# Shaping an antibody Fv against an acyl carrier protein

An arginine in a loop just beyond a helix marks this site on the acyl carrier protein of an unclassified Pseudoclavibacter. Both chains of the starting antibody Fv gather around it. All structures and binding effects here are a model's plausible estimates, and none is measured.

Target: MTQATRSAIQASLIELVQDEFLDGDEELTHETPLLEWGVLKSIELTRLVNFIETEYRVRVPAEAVIAENMRDINAISSLVENLLAVPASK

Starting design: VH: QVQLQQSGAELARPGASVKLSCKASGYTFDKGWMNWVKQRTGQGLEWIGEINARHDLWYYNEKFKGKATLTADKSSSTAYMQLSSLTSEDSAVYFCTRPRARRGSVGHGLVYWGQGTLVTVSA VL: QAVVTQESALTTSPGETVTLTCRSSTGAVGDDYIANWVQEKPDHLFTGLIGGTSKRVPGVPARFSGSLIGDKAALTITGAQTEDEAIYFCALRHSNTLVFGGGTKLTVL

The predicted pose of the binder on its target:
């Protein structure tokens, strides 16, 4: 069941972006265009990936760090859900 | 300041179950992963598993699947570990441990440790 | 399942630099694993020293540092102190799995 987890994922990502990247900007939504507005540059993307891997115990492949996945909280949340649905195998 | 207070020693018979608790104070309980660790007398450490109460996520060491069950009660800030079908191999000291909680995120490492709970399974 | 290997025992002297290592049977630390270091003193007194392979826990003395040496994690104590006599465990994380090494007993004479 992923819908309650979806809400927790979005809330945690919003908290991260607000507190770490925007110094508490109160106007962030799950649709705010983070890439387009320059909120997520190379340093922020590295920190975001590290947060996702630590918070959810997943590996974010380098090929997943693309605009389609990173443009806003909705896209990032979908990436996290997809990574959680994949069995840990190699 | 963060404190992890574990429940008292357990004496059990083979085949029984015990439920250990780890009560947290001094931080946001559901933020980050609570880990459980086993130490047999004179032996090293074994990782049992971890629980993230915020995201309802659990991961187990394969060796402990079916032996250990991790739960959490956010309202009491308490993590639990149940050990089932006890054998003499389960006699050990069990620890809860977790990383630091930070604004916006959680740090790495096994920073805070409970005092340990001794479980003795009499043959 | 991965086997995590540490030296069983090391001896050093006050003021000397000593390095403890930690390796996985199934991959390289840094690429496949993230290392954590924990100190155990008598009566089950555990202290986290290093997380994220190289990040010192706040409050841990600066003489402790974590690094990579080839495919191994390393804990270096620069200028060992007598109170550093302890057992040192590494724990290697690969995604959702954490594996402890056997621990290194460090003697400081």

H: and L: mark the binder's heavy and light chains, and residues without a prefix belong to the target. Numbering is sequential along each chain. Each step is compared with the reference, the best design so far.

## Step 1: H:N52P and L:D32E

Applied together, H:N52P and L:D32E are predicted to be very detrimental to binding. In the reference, H:Asn52 in CDR-H2 hydrogen-bonds to the Glu55 backbone, and the backbone of L:Asp32 in CDR-L1 bonds to Arg59. The variant has no reliable pose. Proline cannot donate a hydrogen bond and may distort the loop, but the two effects cannot be separated.

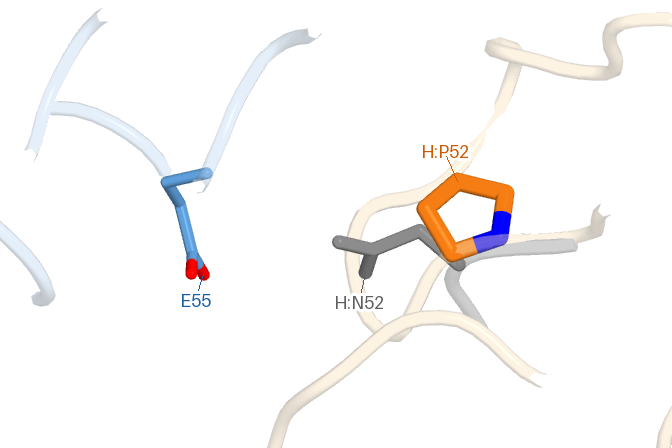
H:N52P near Glu55, overlaid on the earlier pose, with the old side chain gray, the new one orange and the target blue. Here and below, any dashes link polar atoms that lie close in one sampled model; the text follows the consensus of the predictions, so the two can differ.

## Step 2: H:H55Y

If H:H55Y is made, binding is likely to be better. H:His55 in CDR-H2 packs against Ala8, Glu55 and Tyr56 and hydrogen-bonds to Ser12, Glu55 and Tyr56. Tyrosine keeps all this, adds packing on Ile9 and Ser12, and bonds to Thr5 through its backbone.

The larger ring seems to fill the space between helices more fully, outweighing the loss of the H:Lys31–Glu15 salt bridge and some H:Trp33 contacts. This becomes the reference.

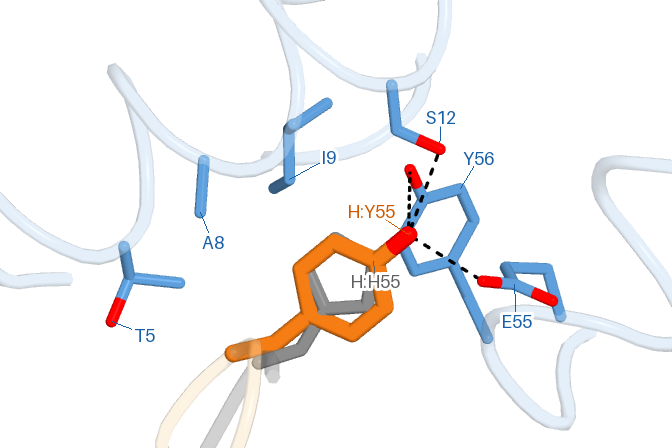
H:H55Y among Thr5, Ala8, Ile9, Ser12, Glu55 and Tyr56.

## Step 3: H:W33F, L:H94Y and L:N96R

Judged against the reference, H:W33F, L:H94Y and L:N96R together confer improved predicted binding. In CDR-H1, H:Phe33 keeps tryptophan's packing on Arg57 but gives up Tyr56 and a bond to the Glu55 backbone.

In CDR-L3, L:His94 and L:Asn96 only graze the target. L:Tyr94 now bonds to Arg59 and lies against Arg59, Ser89 and Lys90. L:Arg96 bonds to the backbones of Arg57, Leu83, Leu84 and Val86, and packs on Arg57, Leu84 and Ala88. Arginine's reach and hydrogen-bond donors plausibly suit the carbonyls exposed where a helix ends, though no substitution can take sole credit. All three carry forward.

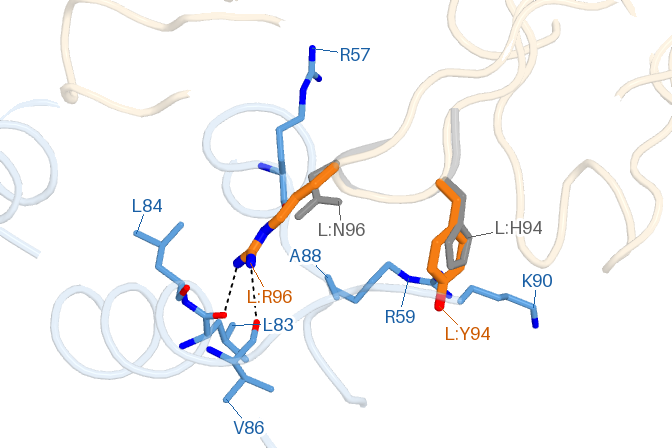
L:N96R and L:H94Y with Arg57, Arg59, Leu83, Leu84, Val86 and Lys90.

## Step 4: L:D32G

L:D32G and the reference come out about equivalent in predicted binding. Glycine forfeits the salt bridge from L:Asp32 to Lys90, while the L:Asp31 backbone picks up a bond to that lysine. The bridge may be worth little, or the new bond may compensate. Aspartate stays.

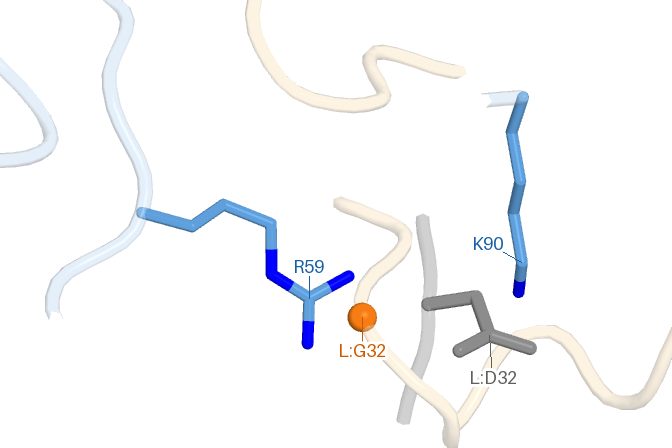
L:D32G near Arg59 and Lys90.

## Step 5: H:Y55N

The modelled effect of H:Y55N is a large reduction in target engagement. Of tyrosine's broad contacts, asparagine manages only packing on Tyr56 and a bond to the Glu55 backbone. It is presumably too small to reach Ala8, Ile9 and Ser12. New bonds from H:Asn52 to Glu55 and from the H:Gly104 backbone to Glu20 do not make up the difference, so tyrosine stays.

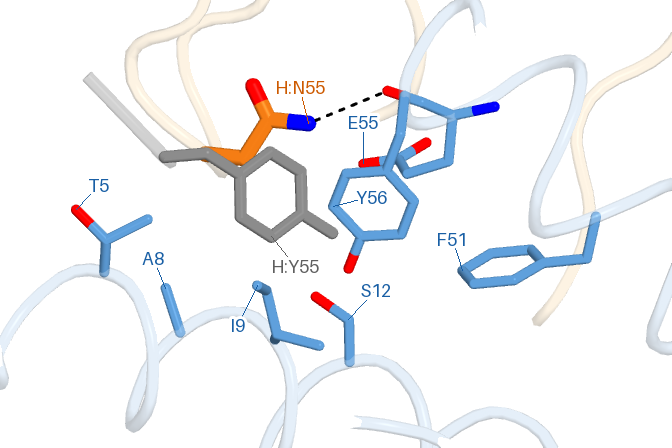
H:Y55N with Ala8, Ile9, Ser12, Glu55 and Tyr56.

## Step 6: H:F33P, H:L57Y and H:Y59E

What H:F33P, H:L57Y and H:Y59E produce is much weaker predicted binding. In the reference, H:Phe33 and H:Tyr59 pack on Arg57, H:Tyr59 bonds to the Tyr56 backbone, and H:Leu57 rests on Tyr56 and Leu84. No dependable pose remains. Removing both rings from Arg57 while enlarging the leucine may disrupt the center of the interface, and the set is dropped.

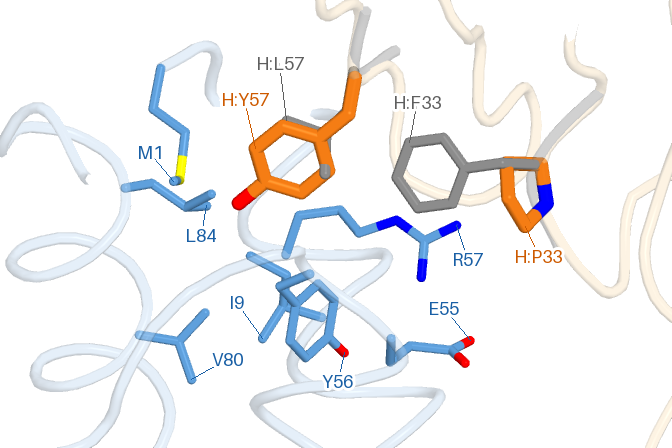
H:L57Y and H:F33P, overlaid on the earlier pose, near Tyr56, Arg57 and Leu84.

## Step 7: H:Y55K, H:G104S and L:Y94F

Applied to this binder, H:Y55K, H:G104S and L:Y94F are predicted to be strongly detrimental. The model cannot place the variant with confidence. Lysine removes the ring between the helices, serine adds bulk where H:Gly104 in CDR-H3 brushes Leu16, Glu20 and Phe51, and phenylalanine lacks the hydroxyl that L:Tyr94 can offer Arg59. Any of these could contribute, and none is kept.

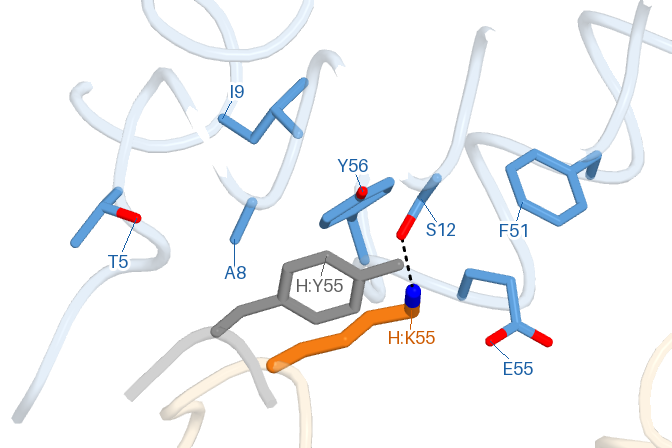
H:Y55K with Ala8, Ile9, Ser12, Glu55 and Tyr56.

## Step 8: H:Y55K

If H:Y55K is made alone, binding is likely to be far poorer. Again no trustworthy pose emerges. A flexible, charged chain seems a poor substitute for a flat ring against Ala8, Ile9 and Tyr56, even with Glu55 nearby. Lysine could therefore account for step 7 by itself, though that does not clear the other two substitutions.

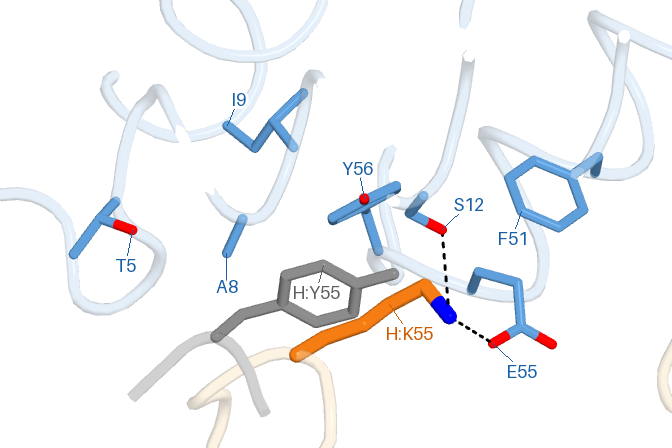
H:Y55K on its own, near Ile9, Ser12, Glu55 and Tyr56.

## Step 9: H:Y59E

Judged against the reference, H:Y59E confers diminished predicted binding. Glutamate might seem a natural partner for Arg57, but it touches only Ala88. Tyrosine's packing on Arg57 and its bond to the Tyr56 backbone disappear, as do the H:Tyr55–Tyr56 hydrogen bond, the L:Asp32–Lys90 bridge and L:Tyr94's packing on Arg59. Shape appears to matter more than charge at this CDR-H2 position, and tyrosine stays.

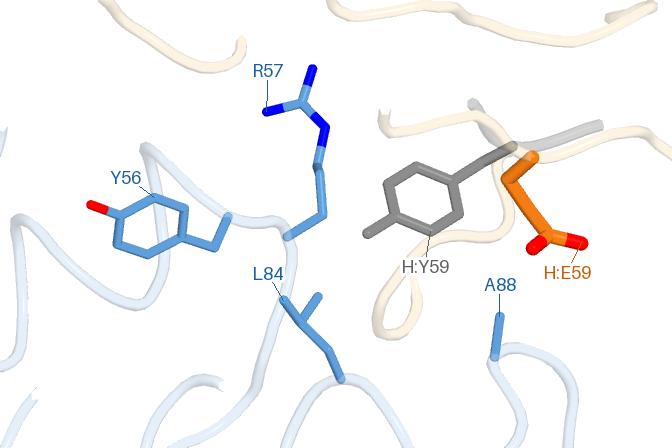
H:Y59E with Tyr56, Arg57, Leu84 and Ala88.

## Step 10: H:W58I and H:R100A

H:W58I with H:R100A is predicted to bind more strongly than the reference. Neither position, in CDR-H2 and CDR-H3 respectively, touches the target consistently before or after, so the contacts do not explain the gain. Both carry forward.

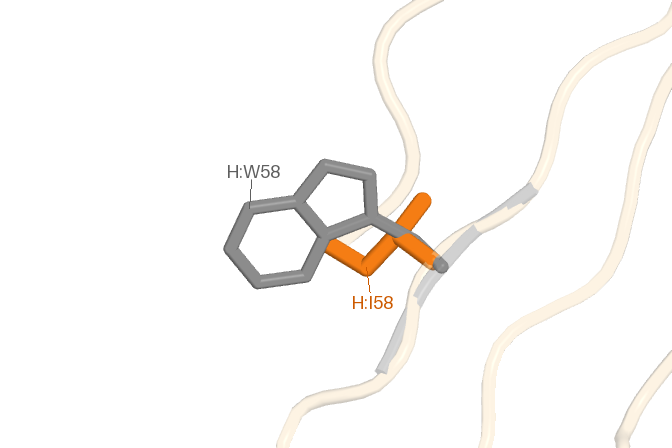
H:W58I, with no target residue close enough to draw.

## Step 11: H:F33L and H:L57V

The computed effect of H:F33L with H:L57V is sharply reduced engagement. No convincing pose is found. Both are conservative substitutions, yet one removes the ring from Arg57 and the other shortens the side chain against Tyr56 and Leu84. A close fit probably matters at one or both positions, and the reference stands.

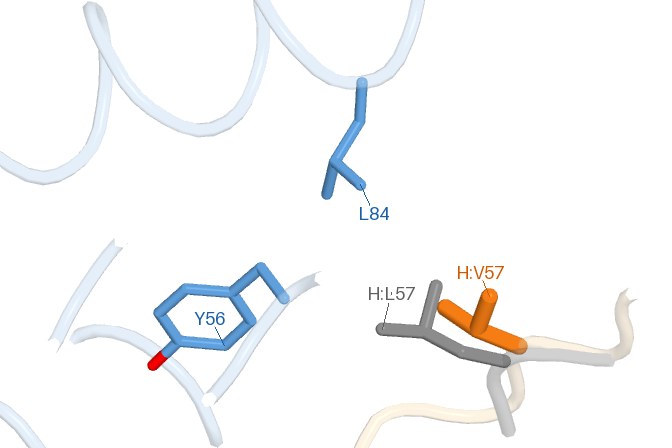
H:L57V, overlaid on the earlier pose, beside Tyr56 and Leu84.

## Step 12: H:R102E

What H:R102E produces is tighter predicted binding. Neither side chain at this CDR-H3 position makes a lasting target contact. However, neighboring H:Arg103 gains packing on Phe51 and a salt bridge to Glu15, alongside those to Asp19 and Glu20. Reversing the adjacent charge may help position it on this acidic patch. This becomes the reference.

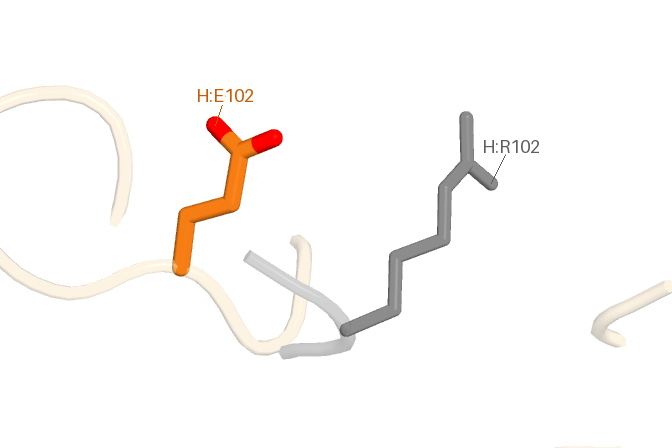
H:R102E, with the old binder overlaid on the new pose and no target residue close enough to draw.

## Step 13: H:E50W, H:Y55K and H:R103N

Applied together, H:E50W, H:Y55K and H:R103N are predicted to be highly detrimental. They remove the H:Glu50–Arg57 salt bridge, the tyrosine between the helices and H:Arg103's salt bridges. The binder adopts a different pose: H:Trp50 lies on Trp37, H:Lys55 meets Phe21, Leu22 and Asp23, and H:Asn103 has no steady partner. These contacts probably reflect loss of the original fit, and the set is discarded.

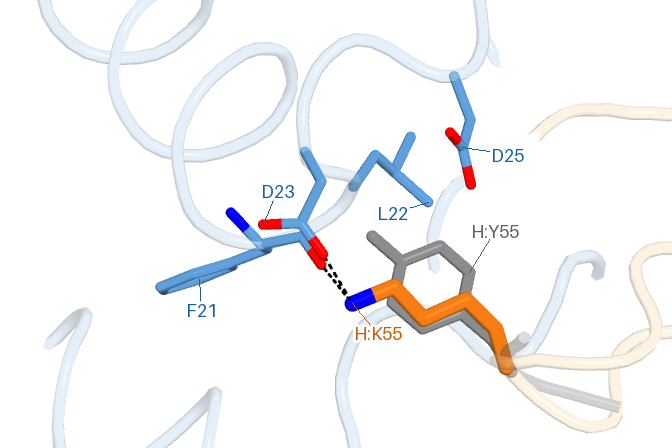
H:Y55K near Phe21, Leu22 and Asp23, with the old binder overlaid on the new pose.

## Step 14: H:Y55Q and L:R93K

If H:Y55Q and L:R93K are made, binding is likely to be much poorer. L:Arg93 in CDR-L3 packs on Arg57 in the reference despite their like charges. In the variant the pose changes, with L:Lys93 pairing with Asp25 and H:Gln55 contacting Glu20 and Phe21. Losing H:Tyr55 is a plausible cause, but the lysine's share is unknown. Neither is kept.

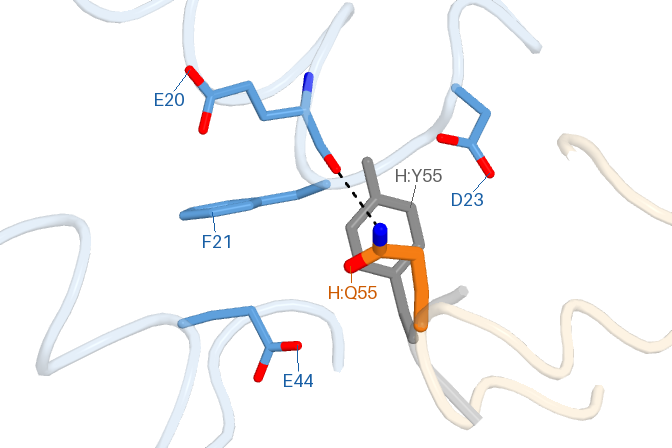
H:Y55Q near Glu20 and Phe21, with the old binder overlaid on the new pose.

## Step 15: H:Y55H

Judged against the reference, H:Y55H confers diminished predicted binding. Histidine keeps the hydrogen bonds to Ser12, Glu55 and Tyr56 and touches Ala4, but loses the Thr5 bond and packing on Ile9 and Ser12. Elsewhere, H:Asn52 gains bonds to Glu55, while H:Arg54 lets go of Ser12 and H:Arg103 of Glu15 and Asp19. As in step 2, the larger ring appears to fit better, and it stays.

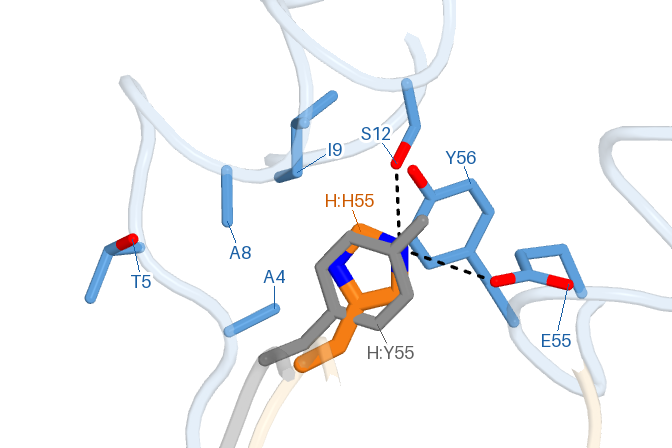
H:Y55H with Ala4, Ala8, Ile9, Ser12, Glu55 and Tyr56.

## Step 16: H:G107S

H:G107S is roughly equivalent to the reference in predicted binding. Both residues at this CDR-H3 position only skim Thr54 and Arg57. H:Arg103 loses its bridges to Glu15 and Asp19 without evident cost, which cautions against leaning on them to explain steps 12 and 15. Glycine stays.

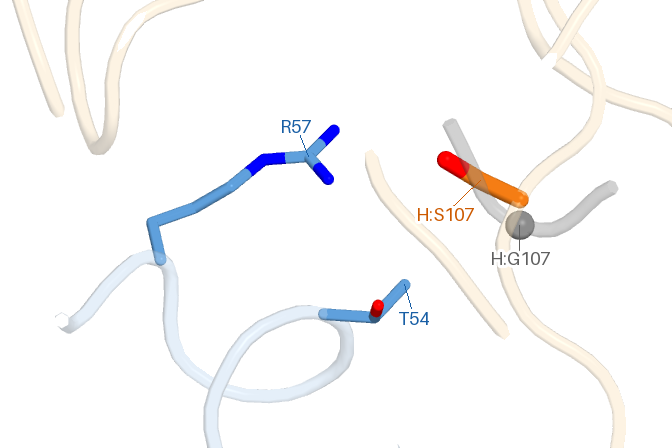
H:G107S beside Thr54 and Arg57.

## The resulting design

The best design comes from step 12 and carries H:W33F, H:H55Y, H:W58I, H:R100A, H:R102E, L:H94Y and L:N96R. It is predicted to bind far better than the start, with a confidently modelled interface.

Final design: VH: QVQLQQSGAELARPGASVKLSCKASGYTFDKGFMNWVKQRTGQGLEWIGEINARYDLIYYNEKFKGKATLTADKSSSTAYMQLSSLTSEDSAVYFCTRPAAERGSVGHGLVYWGQGTLVTVSA VL: QAVVTQESALTTSPGETVTLTCRSSTGAVGDDYIANWVQEKPDHLFTGLIGGTSKRVPGVPARFSGSLIGDKAALTITGAQTEDEAIYFCALRYSRTLVFGGGTKLTVL

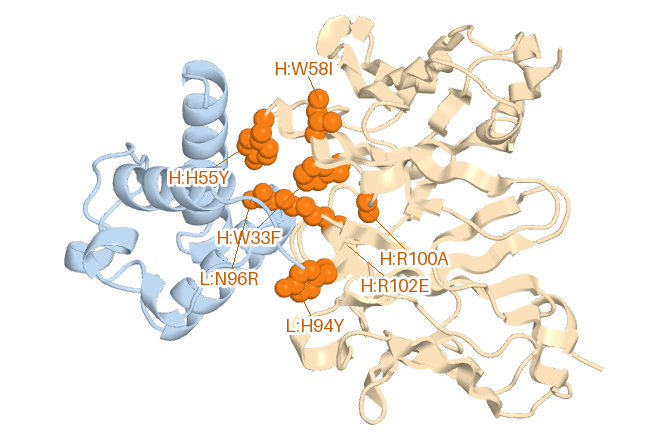
The final complex, with the target pale blue, the binder pale orange and the side chains that differ from the start as orange spheres.

## What this target wants

The predictions most clearly favor H:Tyr55, a large ring with hydrogen-bonding ability among Ala8, Ile9, Ser12, Glu55 and Tyr56. Around Arg57 they favor aromatic packing from H:Tyr59 and, less directly tested, H:Phe33, with a salt bridge from H:Glu50 and nonpolar H:Leu57 on nearby Tyr56 and Leu84.

At the edges, the favored design sets L:Arg96 against the backbone around Leu83 and Val86, L:Tyr94 along Ser89 and Lys90, and H:Arg103 on the acidic patch. These positions were changed only in combination, so their individual value is less certain.

The predictions argue against smaller or flexible replacements for H:Tyr55 and against glutamate in place of H:Tyr59. They also disfavor the combinations that put proline into heavy-chain loops or shrink H:Phe33 and H:Leu57 together.